# A nanobody against a putative pterin-4-alpha-carbinolamine dehydratase

The target is a bacterial protein annotated as a putative pterin-4-alpha-carbinolamine dehydratase. Its site joins a strand and loop (residues 55–58), the helix that follows (60–68), and the C-terminal end (118–121).

Target sequence: MGTGTHQPLTSQRCEACRRDSPRVTADEVSALKPQIPGWELLERDGVDRLEREYKFRDFASALAFTNRIGELAEGEGHHPRVVTEWGKVGVAWWTHKIRGLHRNDFIMAAKTDEIADQLYP

Starting nanobody: QVQLVETGGGLVQAGGSLRLSCATSGFDFSLFINGWYRQAPGKERELVASIYPLGFTNYADSVKGRFTISRDNAKNTISLEMNSLKPDDTAVYYCNIQSIFPEGKDNWGQGTQVTVSS

Structure prediction before any mutation:
Amino acid sequence: MGTGTHQPLTSQRCEACRRDSPRVTADEVSALKPQIPGWELLERDGVDRLEREYKFRDFASALAFTNRIGELAEGEGHHPRVVTEWGKVGVAWWTHKIRGLHRNDFIMAAKTDEIADQLYP
Amino acid sequence: QVQLVETGGGLVQAGGSLRLSCATSGFDFSLFINGWYRQAPGKERELVASIYPLGFTNYADSVKGRFTISRDNAKNTISLEMNSLKPDDTAVYYCNIQSIFPEGKDNWGQGTQVTVSS
């Protein structure tokens, strides 16, 4: 599974994940995390996840970003927690079936960043 | 390259109507906040109307009920329909594109003159 670490995460697609799929290893995290430097890896309720907060002008702007994340999630079949507030959106990726991080979560974090990049003129 | 070109300005009598258009190219403008601003002589540039990616709109109090902002994604245009024009609406009108992120840079057209005579 080293091939994907040489390709941009944004060029990859999510794969099907089963309950017995392995979580990412520390070495895999070290290889993948540099592609998503703005994301924080942290633990909540025993589950490792990737989190990032984006700031916006107001609620309507935050909601527009949320909608784009929803479209991404549906297209990849992998879904985040999204918290939309006035002026900010918190996004968290993890894989429920394995209660932790899978390569898919890193792919989706990178694609979330790509959406944000597309929204600058 | 982002380009914004305003058209539709001119001289009109008070009570009249004009429709301004802003042709956009080089990007998907519907992902951004689209706006019309105006600047009268001796005054600062002010927001007239804006439309958000999800379609929400805002208007300056002075134009509410008289002006309507819209966009046509198929034609890559942002429009401002101006009805019941007043001499105080006399200004240069600018098309504007803003990122939904607060640190994003604005993009401006060159402006079109609207003059409303008594």

Numbering runs sequentially along each chain, with no antibody scheme. Every structure, and every gain, loss or tie, is a computational estimate rather than a measurement. Changes are always in the binder, and each mutant is compared with the template, the best design so far.

## CDR3 and the hydrophobic patch

Mutant 1 combines Ser99Thr, Ile100Met and Phe101Trp. Ser99 hydrogen-bonds to target Arg57 and the backbone of target Leu119, while Ile100 and Phe101 share a greasy patch around target Phe56, Phe65 and Leu119. The calculation strongly disfavors this mutant. It yields no reliable complex, perhaps because three enlarged side chains crowd a snug fit.

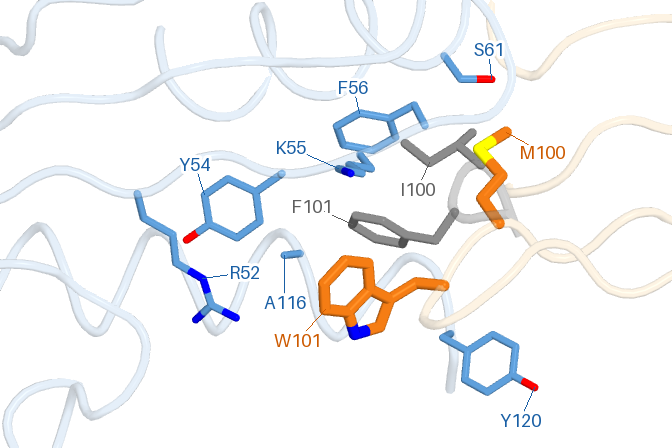
Phe101Trp and Ile100Met near target Tyr54, Phe56 and Tyr120, with old side chains gray, new ones orange and target residues blue. Dashes in these pictures mark polar contacts in a single prediction; some don't hold up in repeat predictions, and the text doesn't count them.

Mutant 2 carries Leu31Arg, Leu54Thr, Ser99Tyr and Phe101Trp. Leu31 touches target Leu119, Leu54 lies on target Leu63, Ala64 and Asn67, and the other two residues anchor CDR3. It is a far poorer predicted binder, with no dependable pose. Making two leucines polar while adding bulk to CDR3 could spoil both packing and shape.

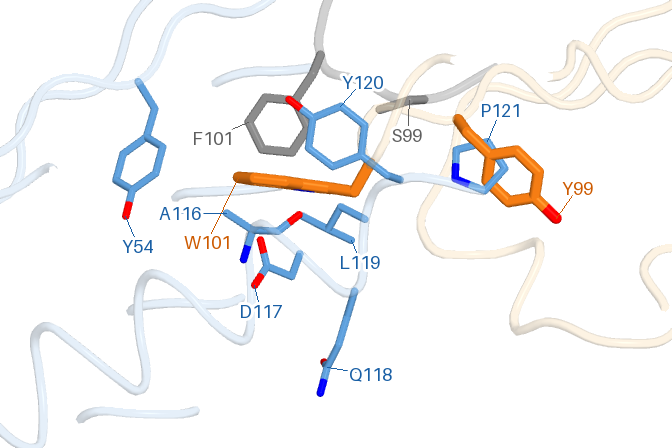
Phe101Trp and Ser99Tyr, laid onto the template's pose, near target Tyr54, Leu119 and Tyr120.

In mutant 3, Tyr52Arg replaces a hydrogen-bond partner of target Asp58, and Phe101Thr replaces the ring in the greasy patch. Predicted binding falls sharply, and the nanobody cannot be placed with confidence. Arginine could in principle pair with aspartate, but threonine is probably too short and polar to cover the patch.

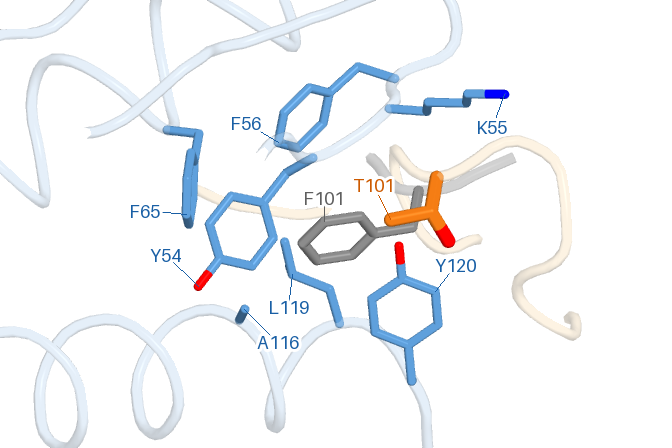
Phe101Thr among target Phe56, Phe65, Leu119 and Tyr120.

Mutant 4 makes Tyr52Trp, Ile100Glu and Gly104Pro. Tyr52 rests on target Asp58 and Ala60, Ile100 pairs its backbone with target Arg57 beside the patch, and Gly104 grazes target Arg57 and Tyr120. This set is heavily disfavored by the calculation, and no clear arrangement emerges. Burying a carboxylate is usually costly, and proline may forbid the loop shape that glycine allows.

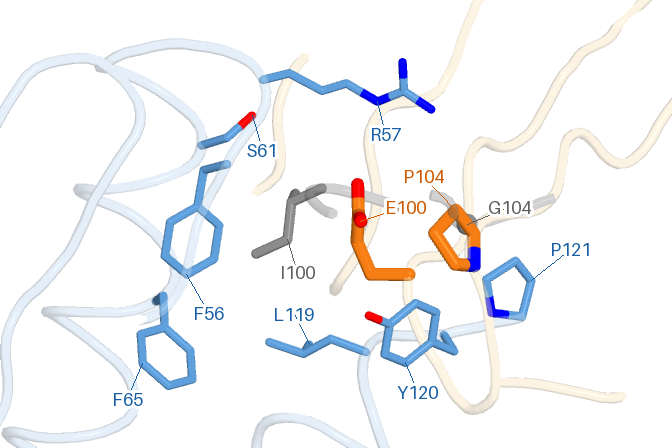
Ile100Glu and Gly104Pro, superposed on the template's pose, near target Phe56, Arg57 and Phe65.

## The Lys55–Asp58 segment and the C-terminal edge

Mutant 5 joins Ile33Thr, Tyr52Trp and Ser99Ile. Ile33 only brushes target Arg57 and Ser61, whereas Tyr52 and Ser99 hydrogen-bond to the target. The result is a much poorer predicted binder without a trustworthy pose. Neither tryptophan nor isoleucine has the hydroxyl it replaces, which may remove bonds that position the loops.

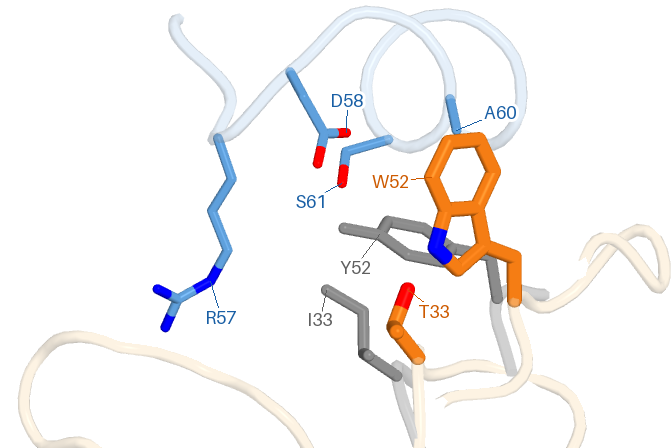
Tyr52Trp and Ile33Thr, laid onto the template's pose, beside target Arg57, Asp58 and Ser61.

Mutant 6 brings Phe32Asn, Phe56Met, Gln98Asp and Gly104Phe. Phe32 covers target residues 119–121, binder Phe56 touches target Leu63, and Gln98 and Gly104 sit by target Arg57. The calculation disfavors it by a wide margin and finds no convincing complex. Any attraction between Asp98 and the arginine may be outweighed by lost aromatic packing or new bulk at 104.

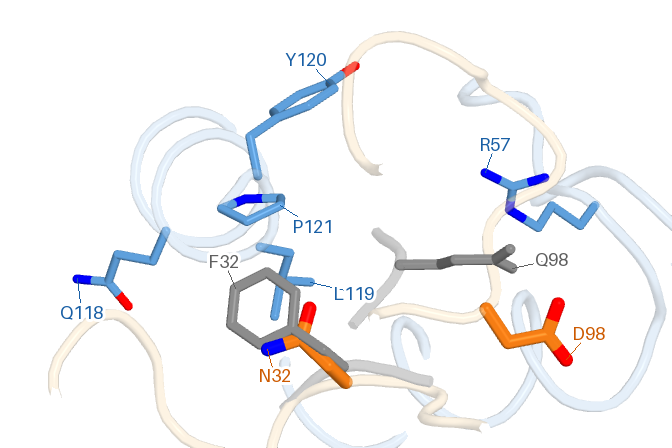
Phe32Asn and Gln98Asp, placed in the template's pose, near target Arg57, Leu119 and Pro121.

Mutant 7 pairs Tyr52Phe, at the contact with target Asp58, with Pro102Arg, where proline rests on target Lys55 and Phe56. It too is a far poorer predicted binder, with no settled orientation. Phenylalanine cannot hydrogen-bond to Asp58, and arginine would loosen the loop while adding positive charge near target Lys55 and Arg57. Either could be responsible.

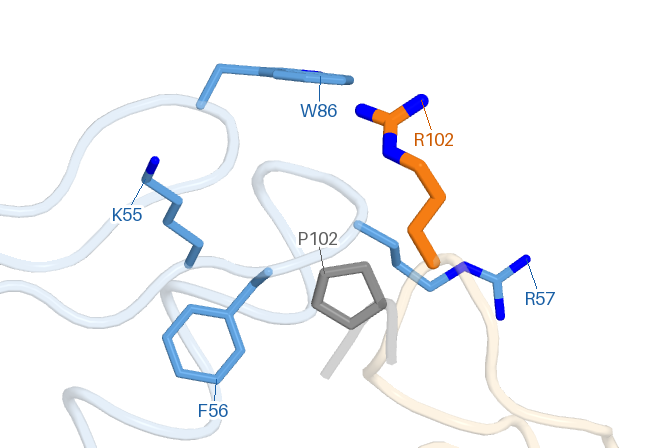
Pro102Arg beside target Lys55, Phe56, Arg57 and Trp86.

Mutant 8 makes Leu31Trp and Gln98Arg. Leu31 contacts only target Leu119, and Gln98 lies against target Arg57. This mutant is favored by the calculation and becomes the template. Trp31 spans target Ala64, Arg68 and Leu119, bridging the helix and the C-terminal end. Arg98 still touches target Arg57, but brings like charges together, and binder Asp106 loses its salt bridge to that residue. The broader indole contact is the likelier source of the gain, though neither change is tested alone.

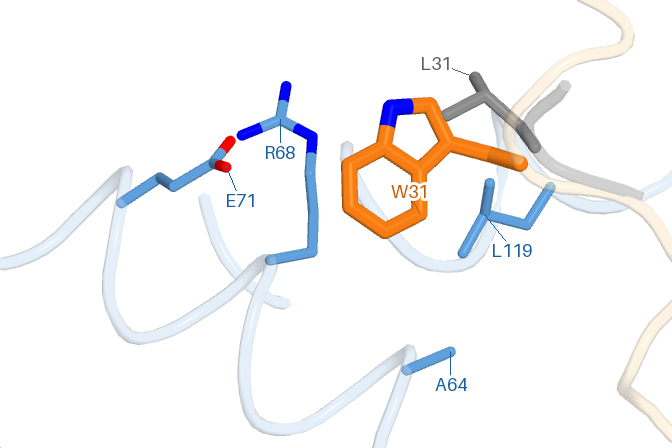
Leu31Trp near target Ala64, Arg68, Glu71 and Leu119.

Mutant 9 tries Glu103Tyr and Lys105Leu. Glu103 hydrogen-bonds to and lies against target Tyr120, while Lys105 hardly reaches target Pro121. Predicted binding is about unchanged, so the template stays. Tyr103 makes only glancing contact, but Leu105 rests on target Pro121 and forms backbone hydrogen bonds with it and Tyr120. The loss and gain may cancel.

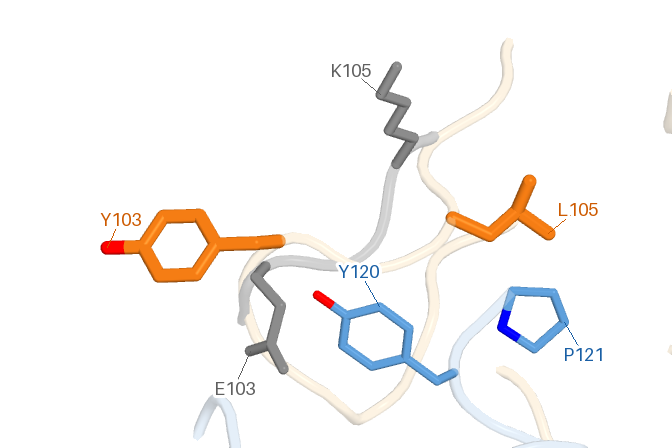
Lys105Leu and Glu103Tyr beside target Tyr120 and Pro121.

Mutant 10 combines Tyr52His, Pro53Ser, Ser99Glu and Gly104Glu. Tyr52 bonds to target Asp58, Pro53 sits on target Ala64, and Ser99 and Gly104 both make backbone hydrogen bonds to target Arg57. The mutant is strongly disfavored by the calculation and has no credible pose. Glutamates might seem to suit an arginine, but these positions probably need small residues that let the backbone approach.

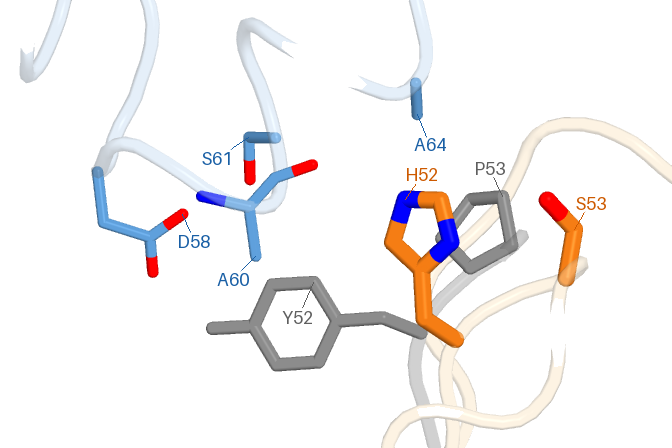
Tyr52His and Pro53Ser, overlaid on the template's pose, near target Asp58, Ala60 and Ala64.

## Position 101 and the Arg68 face

Mutant 11 carries Phe29Leu, Phe56Tyr and Phe101Leu. Phe29 has no lasting target contact, binder Phe56 touches target Ala60 and Leu63, and Phe101 fills the patch, reaching target Tyr54 and Ala116. It is a better predicted binder, and all three changes enter the template. Leu101 touches less of the target but keeps Phe56, Leu119, Tyr120 and the backbone bond to Arg57. Leu29 stays off the target, and Tyr56 just skims target Ala60. Meanwhile Ser30 gains hydrogen bonds to target Arg68, and Trp31 reaches target Ile115, so the benefit may come from a reseating of CDR1.

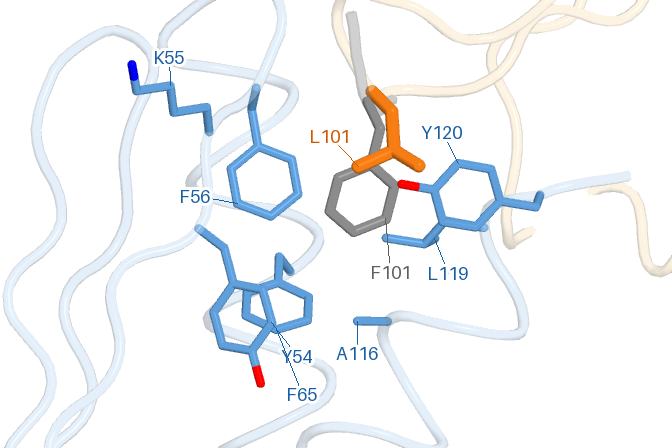
Phe101Leu among target Tyr54, Phe56, Leu119 and Tyr120.

Mutant 12 makes Trp31Asp, Arg98Gln and Ser99Pro. Trp31 now covers target Arg68, Ile115, Gln118 and Leu119, Arg98 adjoins target Arg57, and Ser99 bonds to target Arg57 and Leu119. The calculation disfavors it heavily. Asp31 forms a salt bridge with target Arg68 but covers less surface, and Ser30 loses its bonds there. Gln98 still touches target Arg57, while Pro99 meets target Pro121 and gives up the Leu119 bond. An exposed ion pair apparently cannot repay these losses.

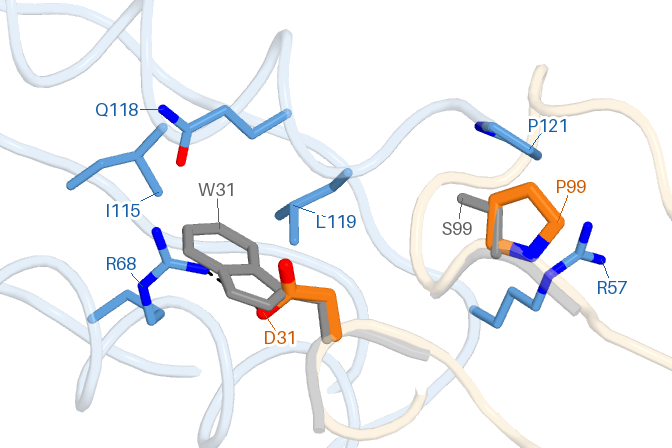
Trp31Asp and Ser99Pro near target Arg57, Arg68, Leu119 and Pro121.

Mutant 13 brings Trp31Tyr, Tyr56Val, Arg98Gln and Leu101Phe. The old residues respectively cover the face around target Arg68, skim target Ala60, adjoin target Arg57 and occupy the patch. This is a much poorer predicted binder. Tyr31 misses target Ile115 and Gln118, Val56 leaves the target, and Gln98 scarcely touches it. Phe101 reaches target Ala116 and the Asp106 salt bridge returns, but binder residues 101 and 104 lose backbone bonds to target Arg57, as does Ser30 to target Arg68. Those bonds may matter more than the restored charge pair.

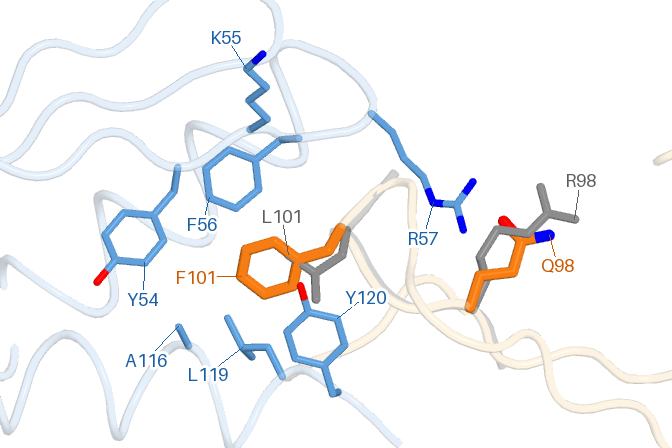
Leu101Phe and Arg98Gln near target Phe56, Arg57, Ala116 and Tyr120.

Mutant 14 combines Phe27Tyr, Trp31Glu, Tyr56Leu and Pro102Tyr. Phe27 touches target Pro121, Trp31 lies across target Arg68 and the C-terminal end, Tyr56 skims target Ala60, and Pro102 rests on target Lys55 and Phe56. Predicted binding drops steeply. Glu31 forms a salt bridge with target Arg68, and Tyr102 adds a backbone bond to target Lys55. However, Tyr27 loses contact, Leu56 adds none, and the hydrogen bonds of Ser30 and Leu101 disappear. Again, charge seems a poor substitute for broad packing.

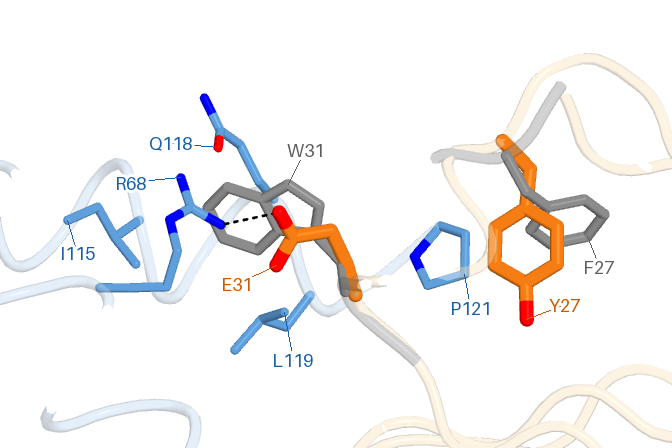
Trp31Glu and Phe27Tyr near target Arg68, Gln118, Leu119 and Pro121.

Mutant 15 makes Asp28Asn, Thr57Ile, Leu101Met and Glu103Asp. Asp28 and binder Thr57 make no persistent target contact, Leu101 sits in the patch, and Glu103 hydrogen-bonds to target Tyr120. The calculation favors this mutant, which becomes the template. Met101 keeps leucine's partners, Asp103 both bonds to and leans on target Tyr120, and Asn28 and Ile57 remain off the target. Flexible methionine and shorter aspartate may fit more closely, but the contacts change too little to explain the gain firmly.

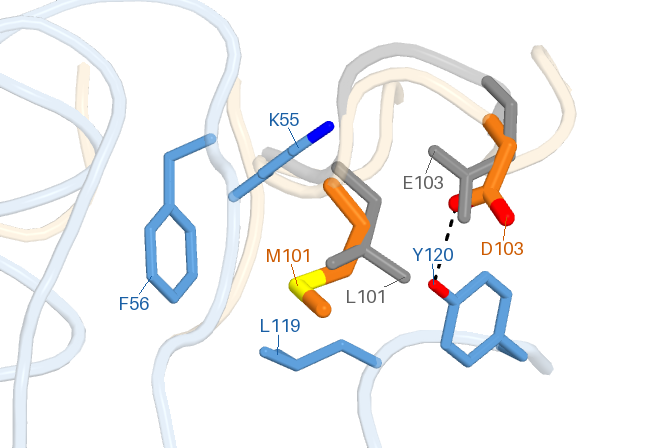
Leu101Met and Glu103Asp beside target Phe56, Leu119 and Tyr120.

## CDR2 and the helix

Mutant 16 carries Leu54Ser, Tyr56Phe and Ser99Ile. Leu54 lies on target Leu63, Ala64 and Asn67, Tyr56 brushes target Ala60, and Ser99 bonds to target Arg57 and Leu119. It is a far poorer predicted binder, with no reliable pose. Earlier templates accommodate phenylalanine at 56, so suspicion falls on the lost leucine packing and serine hydroxyl.

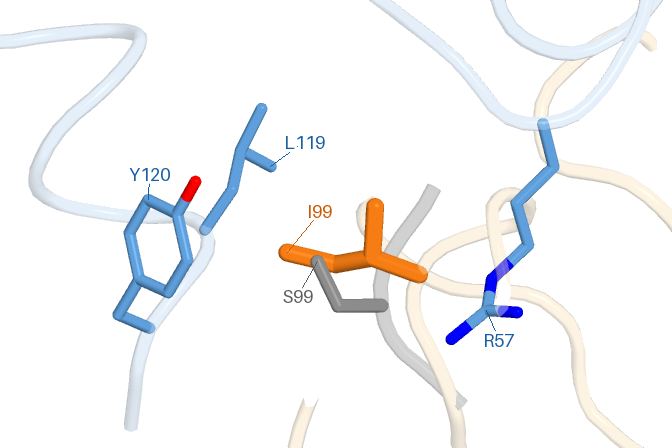
Ser99Ile, laid onto the template's pose, near target Arg57, Leu119 and Tyr120.

Mutant 17 pairs Pro53Ala with Tyr56Leu. Pro53 sits against target Ala64, and Tyr56 lightly touches target Ala60. Both together are strongly disfavored by the calculation. Ala53 hardly reaches the helix, Leu56 loses contact, and Tyr52 no longer rests against target Asp58. The proline, the aromatic ring or both may hold CDR2 in shape.

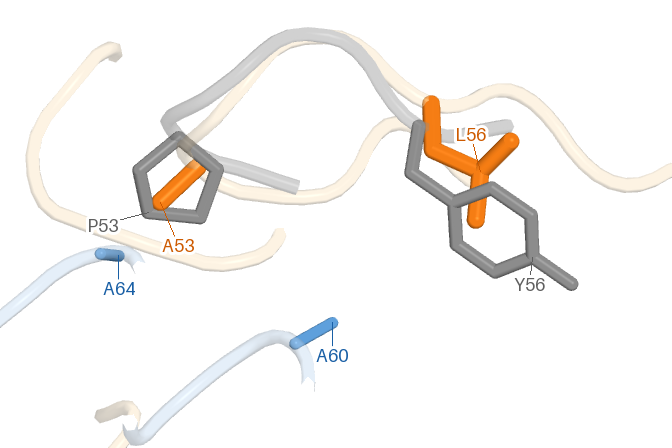
Pro53Ala and Tyr56Leu beside target Ala60 and Ala64.

Mutant 18 combines Trp31Ser, Phe32Gln, Leu54Thr and Asn107Ile. Trp31 covers target Arg68 and Gln118, Phe32 target Leu119 and Pro121, and Leu54 the helix, while Asn107 grazes target Pro121. The outcome is a much poorer predicted binder. Gln32 bonds to the backbone of target Leu119, and the Asp106 salt bridge returns. Yet Ser31 makes only faint contact, Thr54 keeps just target Ala64, Ile107 is off the target, and Met101 loses its backbone bond. The polar gains probably cannot replace so much nonpolar surface.

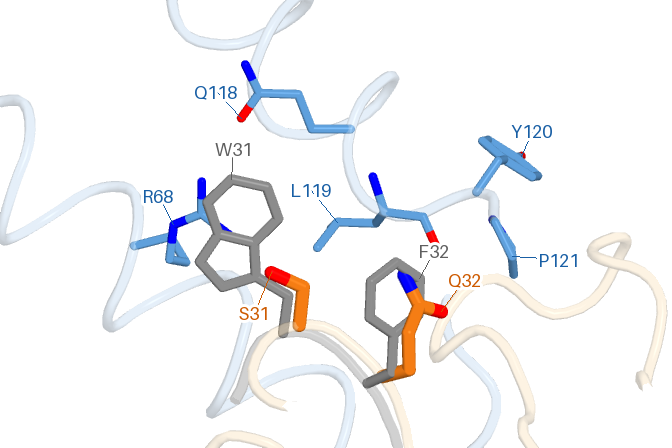
Phe32Gln and Trp31Ser near target Arg68, Gln118, Leu119 and Pro121.

## The assembled interface

The best design is mutant 15, a far better predicted binder than the start, with a confidently modelled interface. It carries Asp28Asn, Phe29Leu, Leu31Trp, Phe56Tyr, Thr57Ile, Gln98Arg, Phe101Met and Glu103Asp.

Final sequence: QVQLVETGGGLVQAGGSLRLSCATSGFNLSWFINGWYRQAPGKERELVASIYPLGYINYADSVKGRFTISRDNAKNTISLEMNSLKPDDTAVYYCNIRSIMPDGKDNWGQGTQVTVSS

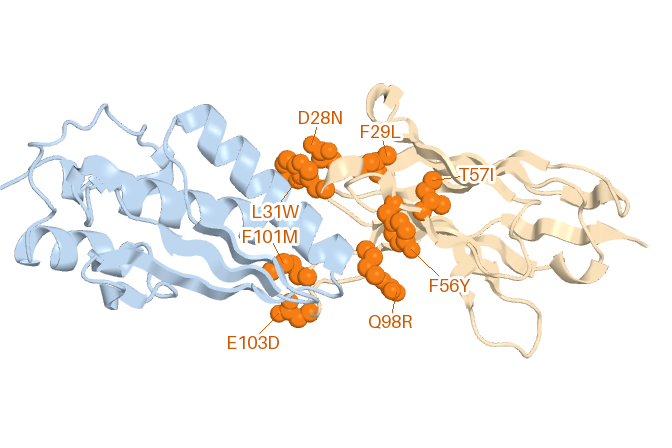
The whole final complex, with the target pale blue, the binder pale orange and side chains that differ from the start as orange spheres.

Because every mutant combines changes, preferences at single positions remain inferences. The predictions favor a CDR3 that hydrogen-bonds to target Arg57 through the backbone of residues 99, 100, 101 and 104, with small Ser99 also bonding to target Leu119. Ile100 and a medium-sized nonpolar residue at 101, methionine or leucine, cover target Phe56 and Leu119. Pro102 rests on target Lys55 and Phe56, and Asp103 meets target Tyr120, although this edge tolerates some variation.

In CDR1, the predictions favor aromatic surface: Trp31 on target Arg68 and Gln118, with Phe27 and Phe32 around target Pro121. In CDR2, they favor Tyr52 bonding to target Asp58, Pro53 and Leu54 against the helix, and an aromatic ring at 56.

They disfavor mutants that replace Tyr52 or Ser99, put charge at 100, enlarge Gly104, or make the packing residues small and polar. Salt bridges to the target's arginines do not rescue such mutants, and even Arg98 beside target Arg57 is tolerated. Above all, the predictions favor close nonpolar packing with the backbone hydrogen bonds intact.